Designing a minibinder against a Neptunomonas thermonuclease family protein

How can a small helical protein grip a surface that mixes hydrophobic side chains, charged groups and exposed backbone? This site on a thermonuclease family protein from Neptunomonas presents all three across its strands and loops, and covering a polar group costs energy unless a new partner replaces the water it loses.

Target sequence: MSLTLALAMVVAIVDGDSIKVTDKQQNQYDVRLAYIDAPELSQPYGEMSKEILGSMITNERVTLRCPTQDASGEWVCIVWKEGYDTSRRMINKGGAWVDPTSDAGAAWYRDEQKARKAKKGLWSLPEEQRVLWSWKPTK

Starting binder sequence: MDEEFEEAASQYISQGEFEDAAIVIFSLPLEDGVELLEALLKKASKGERKKLKKAVKKTAKKRRKSAQDDVIKKMAKAFEKLFKKYLDSD

All structures and outcomes here come from computation, and none from experiment. Each mutant is compared with the parent, meaning the best design so far. Substitutions always belong to the binder.

What does I23A+P29R do to the starting design? Predicted affinity is far lower. In the parent, binder I23 in helix 2 rests against target L7, and the loop residue P29 against target W80. The mutant cannot be placed reliably, so weakened hydrophobic contact is only an inference.

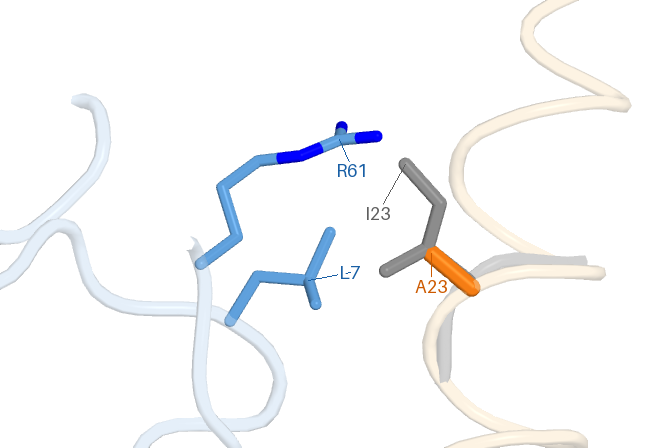
I23A near target L7 and R61, with the old side chain gray, the new one orange and target residues blue. Here and below, any dashes link polar atoms that lie close in one sampled model; the text goes by what most predictions agree on, which may be fewer bonds.

How does Y12L+P29K fare? It ranks far lower. Binder Y12 in helix 1 spans target A6, L7 and K24. Leucine has less reach, and lysine replaces proline's compact ring with a flexible, charged chain, but the binding geometry is too uncertain to show which matters.

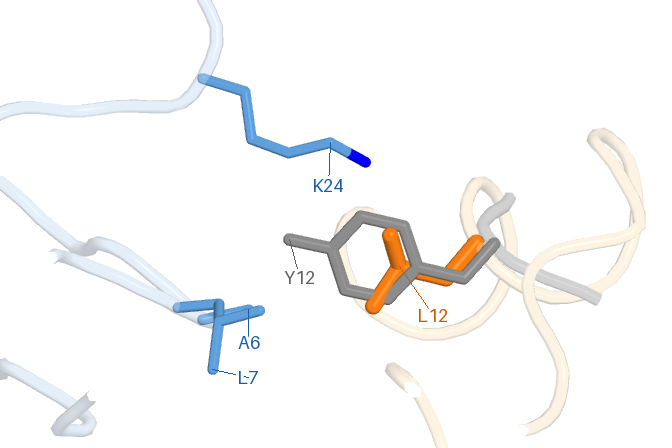
Y12L with target A6, L7 and K24.

What follows from D69L+I72R, in a loop and helix 5? The pair is expected to reduce affinity. Neither position holds a steady target contact before or after. Binder V71 does lose its contact with target Y84, suggesting an indirect effect.

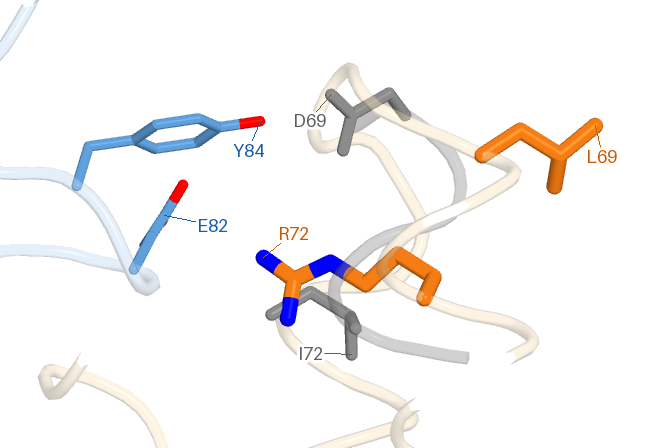
I72R and D69L near target E82 and Y84.

What about D20W+L28S? This mutant ranks far below the parent, and its placement is unreliable. Binder D20 in helix 2 touches target L7 and forms salt bridges with target K24 and R61, while the loop residue L28 meets target W80. Tryptophan cannot pair with those charges, and serine offers the aromatic ring little hydrophobic surface.

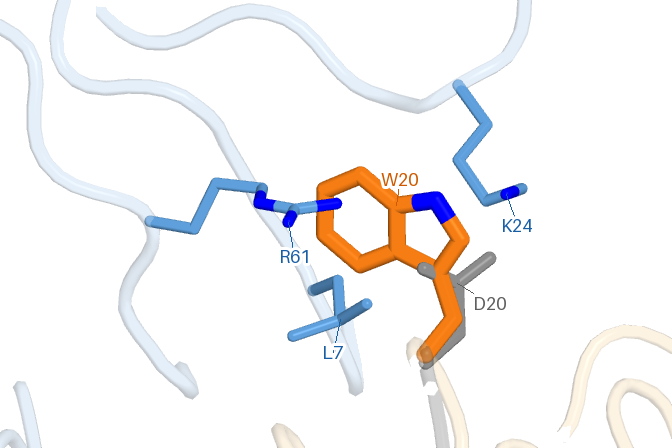
D20W laid onto the earlier design's pose, with target L7, K24 and R61.

How does D20G+D69H compare? Predicted affinity is much lower. Binder G20 forms neither salt bridge and only grazes target L7, while position 69 still has no steady partner. Binder E4 also loses target T4, and binder F5 loses target L64, so the disturbance appears to reach helix 1.

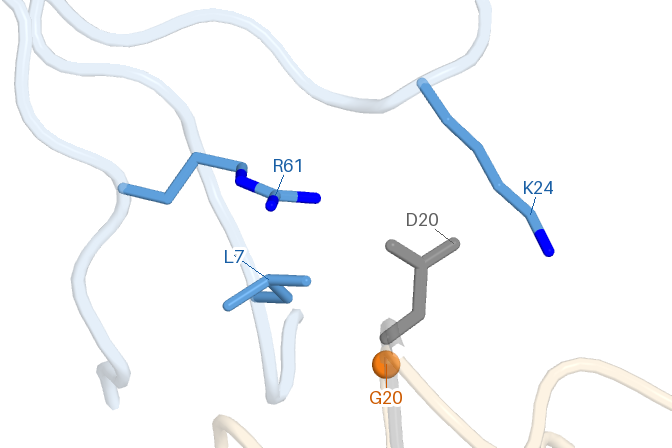
D20G with target L7, K24 and R61.

What happens with S27A+L28D? The change is expected to reduce affinity greatly, and no dependable complex emerges. Binder S27 in helix 2 hydrogen-bonds to target T63 and, backbone to backbone, to target G83. Alanine lacks the hydroxyl, and aspartate would put a charge where leucine meets target W80.

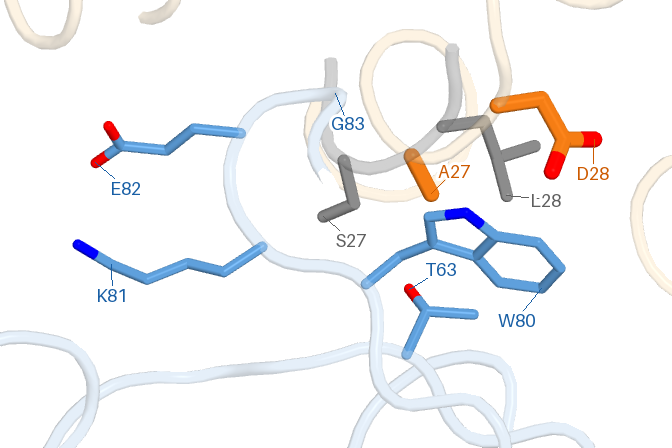
S27A and L28D with target T63, W80, E82 and G83.

Where does P29Q+R63D rank? It ranks far lower. Binder Q29 only brushes target W80 and G83, and in helix 4 the salt bridge from binder R63 to target E82 gives way to two neighboring negative charges. New contacts from binder S27 to target W80 and binder I72 to target E82 apparently cannot compensate.

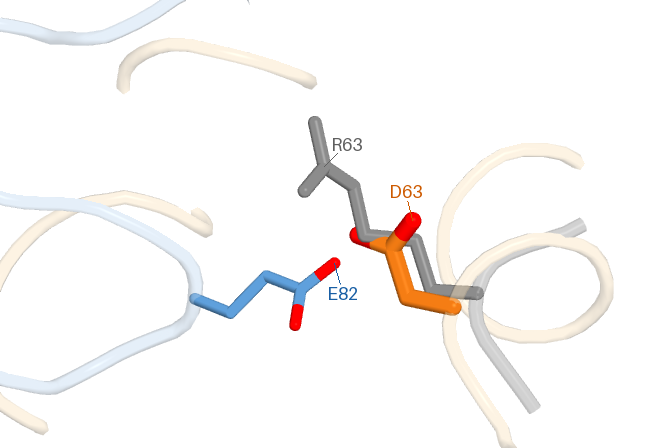
R63D beside target E82.

What is the effect of M1S+V71N? It is expected to enhance affinity, and this mutant becomes the parent. Binder M1 has no steady partner, whereas S1 makes a backbone hydrogen bond to target R65. In helix 5, N71 keeps valine's contact with target Y84 and adds a hydrogen bond to the target E82 backbone, a good use of an amide.

Binder D69, I72 and M75 gain contacts with target Y84, E82 and G83, respectively, while binder F5 loses target L64 and binder Y12 loses target A6. Either substitution could account for the net gain.

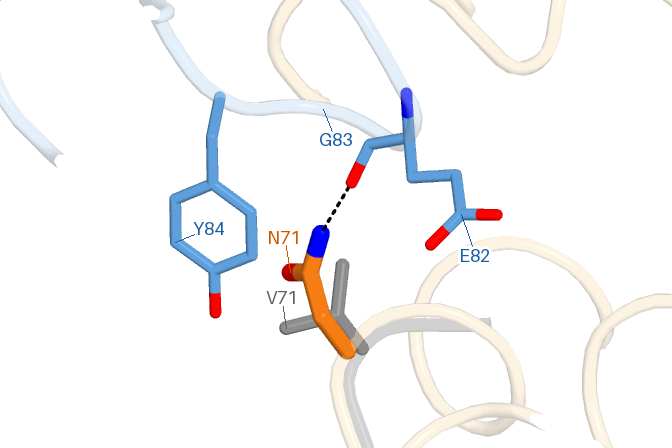
V71N with target E82, G83 and Y84.

How does the new parent respond to S1G+P29I? Predicted affinity is far lower, with no trustworthy binding geometry. The substitutions alter the binder's contact points with target R65 and W80. Isoleucine is hydrophobic, so proline's shape or its restraint of the loop may matter too, though S1G clouds that reading.

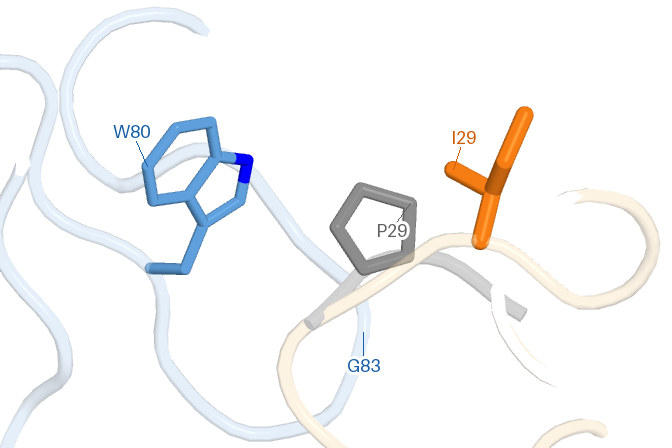
P29I near target W80 and G83.

What does E4R+F5Q do in helix 1? The mutant ranks much lower. Binder R4 still touches target T4 but lacks glutamate's hydrogen bond. Binder F5 reaches target T4, A6, T63, R65 and W80, whereas Q5 keeps only T4, suggesting that this patch suits a broad nonpolar ring. Binder D2 gains contact with target R65, but binder S1 loses its bond there.

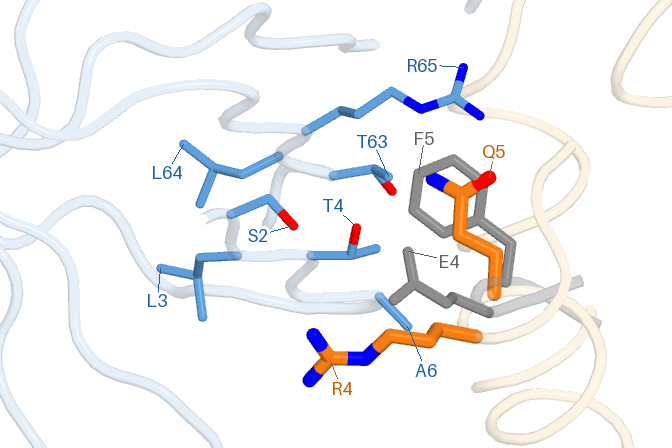
F5Q and E4R with target T4, A6, T63 and R65.

And S1E+E4L? Predicted affinity is lower. Binder E1 loses the backbone bond to target R65 and finds no steady partner, despite its complementary charge. Binder L4 touches target T4 but has no polar side chain to bond with it. Both losses plausibly contribute.

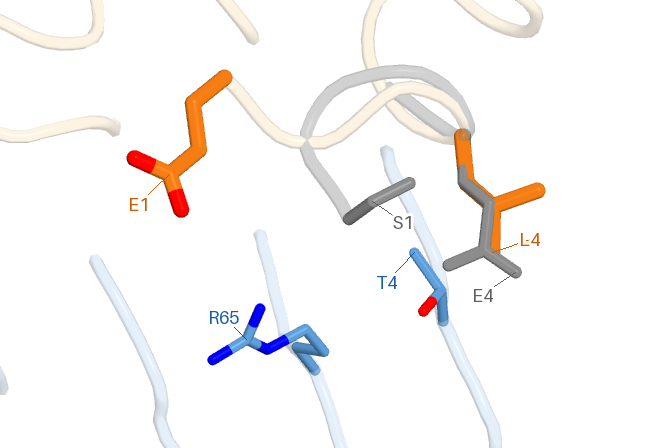
E4L and S1E with target T4 and R65.

What comes of D20N+S27G? It ranks far lower. Binder N20 still touches target L7, but a hydrogen bond to target R61 replaces the two salt bridges. Binder G27 keeps the backbone bond to target G83 and loses the bond to target T63. The charge, the hydroxyl or both seem important, and glycine may also loosen the helix.

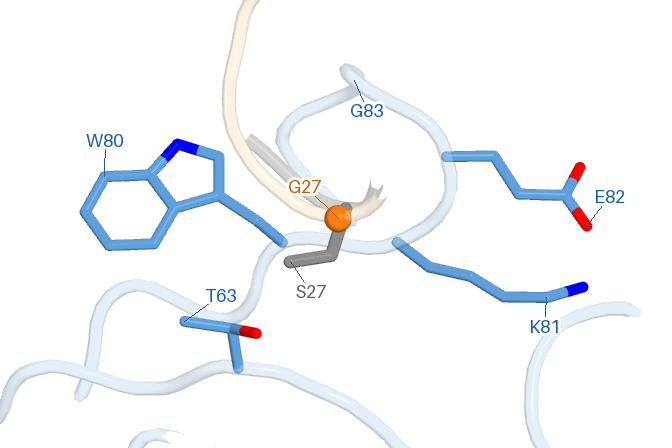
S27G with target T63, W80 and G83.

How does F5Y+S27M perform? It is expected to reduce affinity sharply. Binder Y5 retains target T4, A6 and T63 but loses R65 and W80, perhaps because its hydroxyl fits poorly. Binder M27 keeps the backbone bond to target G83, but trades the hydrogen bond to target T63 for contact with target K81 and E82.

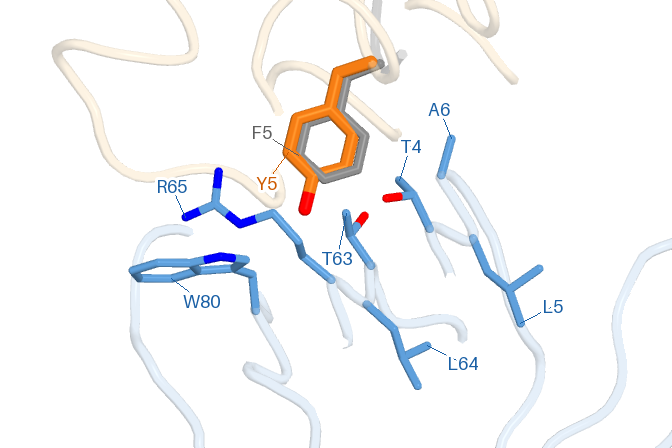
F5Y with target T4, A6, T63, R65 and W80.

Where does Y12L+M75Q stand? Its predicted affinity is far below the parent's. Binder Y12 lies against target L7 and K24, whereas L12 only skims target A6 and K24. In helix 5, Q75 nearly loses methionine's contact with target G83. Binder F5 and I72 also lose target A6 and E82, respectively, so both ends of the interface appear looser.

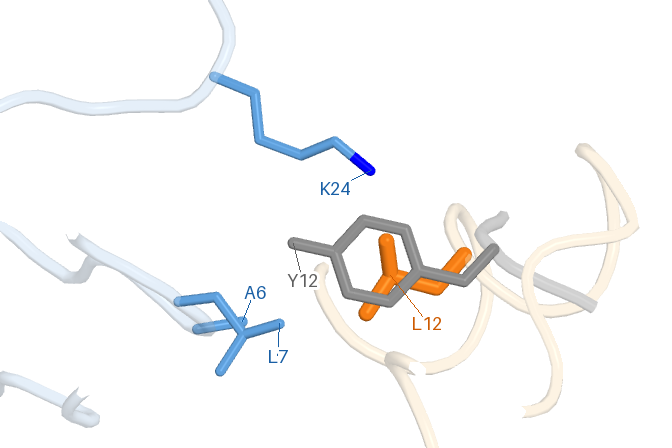
Y12L with target A6, L7 and K24.

What happens with R63K+N71R? The mutant ranks much lower. Binder K63 keeps the salt bridge to target E82 but loses arginine's close packing. Binder R71 touches E82 but gives up the bond to its backbone and the contact with target Y84. Hydrogen bonds from binder S1, F26 and D69 to target R65, G83 and Y84 also disappear. Positive charge alone seems insufficient here.

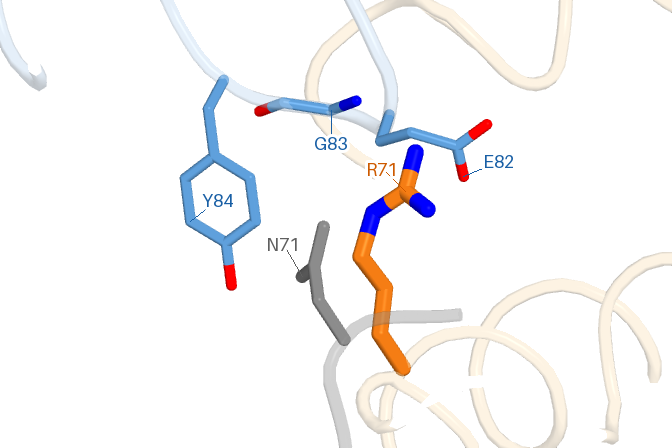
N71R with target E82, G83 and Y84.

What does A8Q+K74R bring? Predicted affinity is higher, and both substitutions pass into the next parent. In helix 1, binder A8 hardly reaches target A6, whereas Q8 rests against it and hydrogen-bonds to the backbone of target T4 and A6. Binder F5 regains target L64, while binder D69 loses its packing against target Y84.

Position 74 in helix 5 has no steady target contact as either residue. Glutamine's bonds are therefore the likelier explanation, although no mutant isolates them.

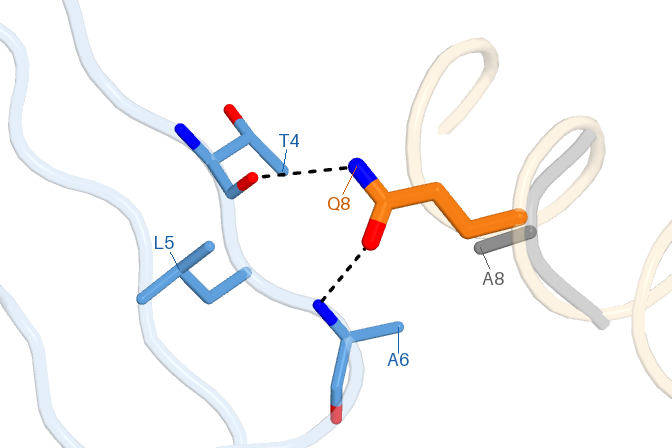
A8Q with target T4, L5 and A6.

How does Q8E+Y12L compare with this parent? It ranks lower. Binder E8 keeps its contact and backbone bond with target A6 but loses the bond to target T4, consistent with a carboxylate's inability to donate hydrogen bonds. Binder L12 touches only target K24, where tyrosine also covers A6 and L7.

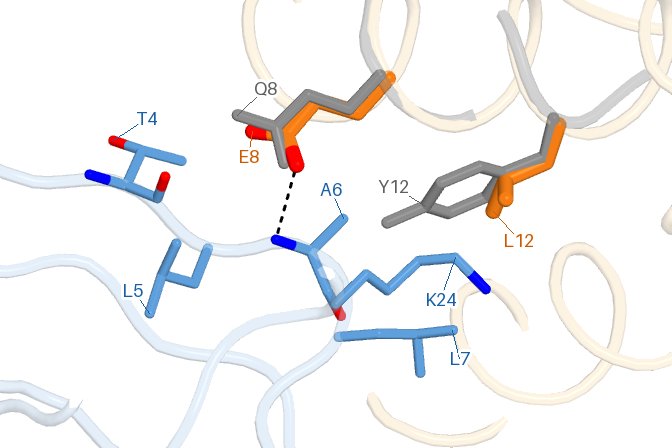
Q8E and Y12L with target T4, A6, L7 and K24.

What about Q8I+Y12N? The pair is expected to reduce affinity greatly. Binder I8 loses both hydrogen bonds and scarcely meets target A6, while N12 retains only a faint contact with target K24. Binder S1 and M75 also lose target R65 and G83. Shorter side chains seem unable to span the gap from helix 1.

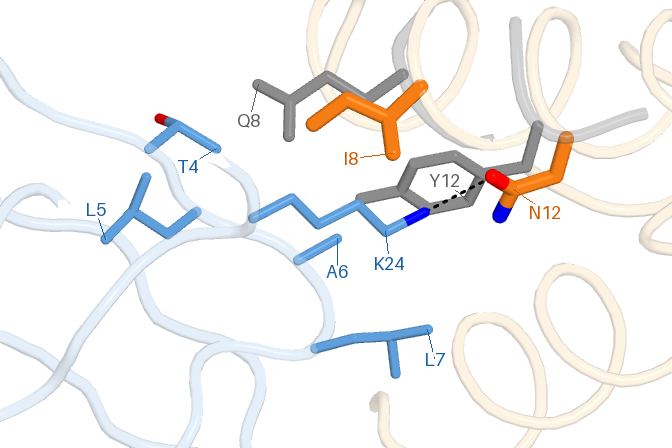
Q8I and Y12N with target T4, A6, L7 and K24.

What is the result of S1E+Q8M? Predicted affinity is far lower. Binder M8 reaches target L5 and A6 without glutamine's hydrogen bonds, suggesting that length alone is insufficient. Binder E1 loses the backbone bond to target R65, and the salt bridge to R65 shifts from binder D2 to E4. Binder R63 also approaches the like-charged target K81, while binder F5 and Y12 lose target L64 and K24.

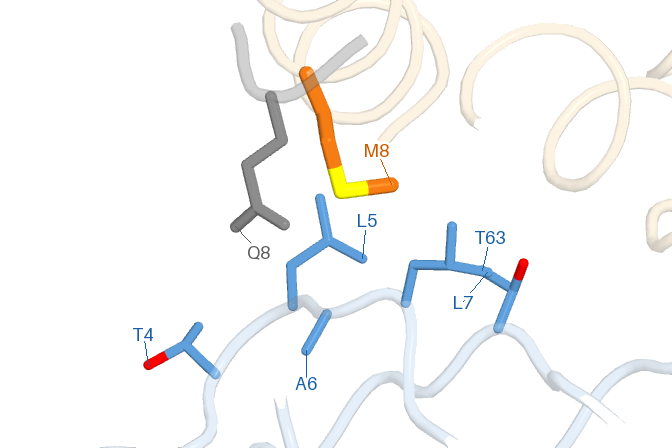
Q8M with target T4, L5 and A6.

Which design is best overall? It carries M1S+A8Q+V71N+K74R, ranks far higher than the start and has a confidently predicted interface.

Final binder sequence: SDEEFEEQASQYISQGEFEDAAIVIFSLPLEDGVELLEALLKKASKGERKKLKKAVKKTAKKRRKSAQDDNIKRMAKAFEKLFKKYLDSD

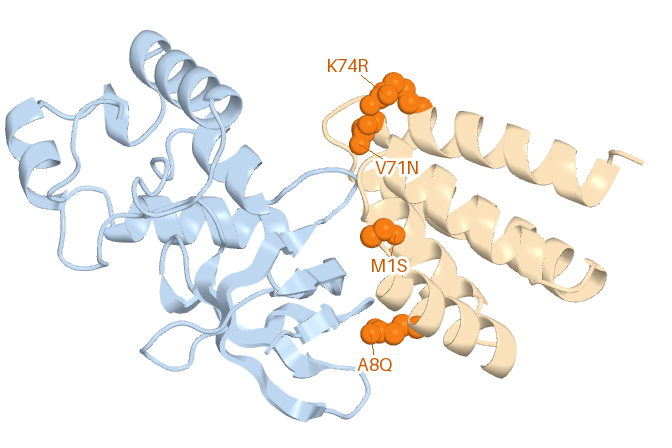
The final complex, with the target pale blue, the binder pale orange and the side chains changed from the start as orange spheres.

What does this target want from a binder? Because substitutions come in pairs, preferences at single positions remain inferences. The predictions favor a hydrophobic center: binder F5 across target T4, A6, T63, L64, R65 and W80, Y12 over target A6, L7 and K24, I23 and V24 against target L7, and L28 and P29 against target W80.

Around that center, they favor matched charges, with binder D20 facing target K24 and R61, and binder R63 facing target E82. They also favor well-placed hydrogen bonds from binder S1, E4 and S27 to target R65, T4 and T63. Amides at binder positions 8 and 71 suit the exposed target backbone at T4 and A6, and at E82.

The predictions argue against replacing the binder's rings at 5, 12 and 29, removing the charge at 20 or the hydroxyl at 27, placing an acid at 63, and exchanging the amides at 8 and 71 for hydrophobic or charged side chains.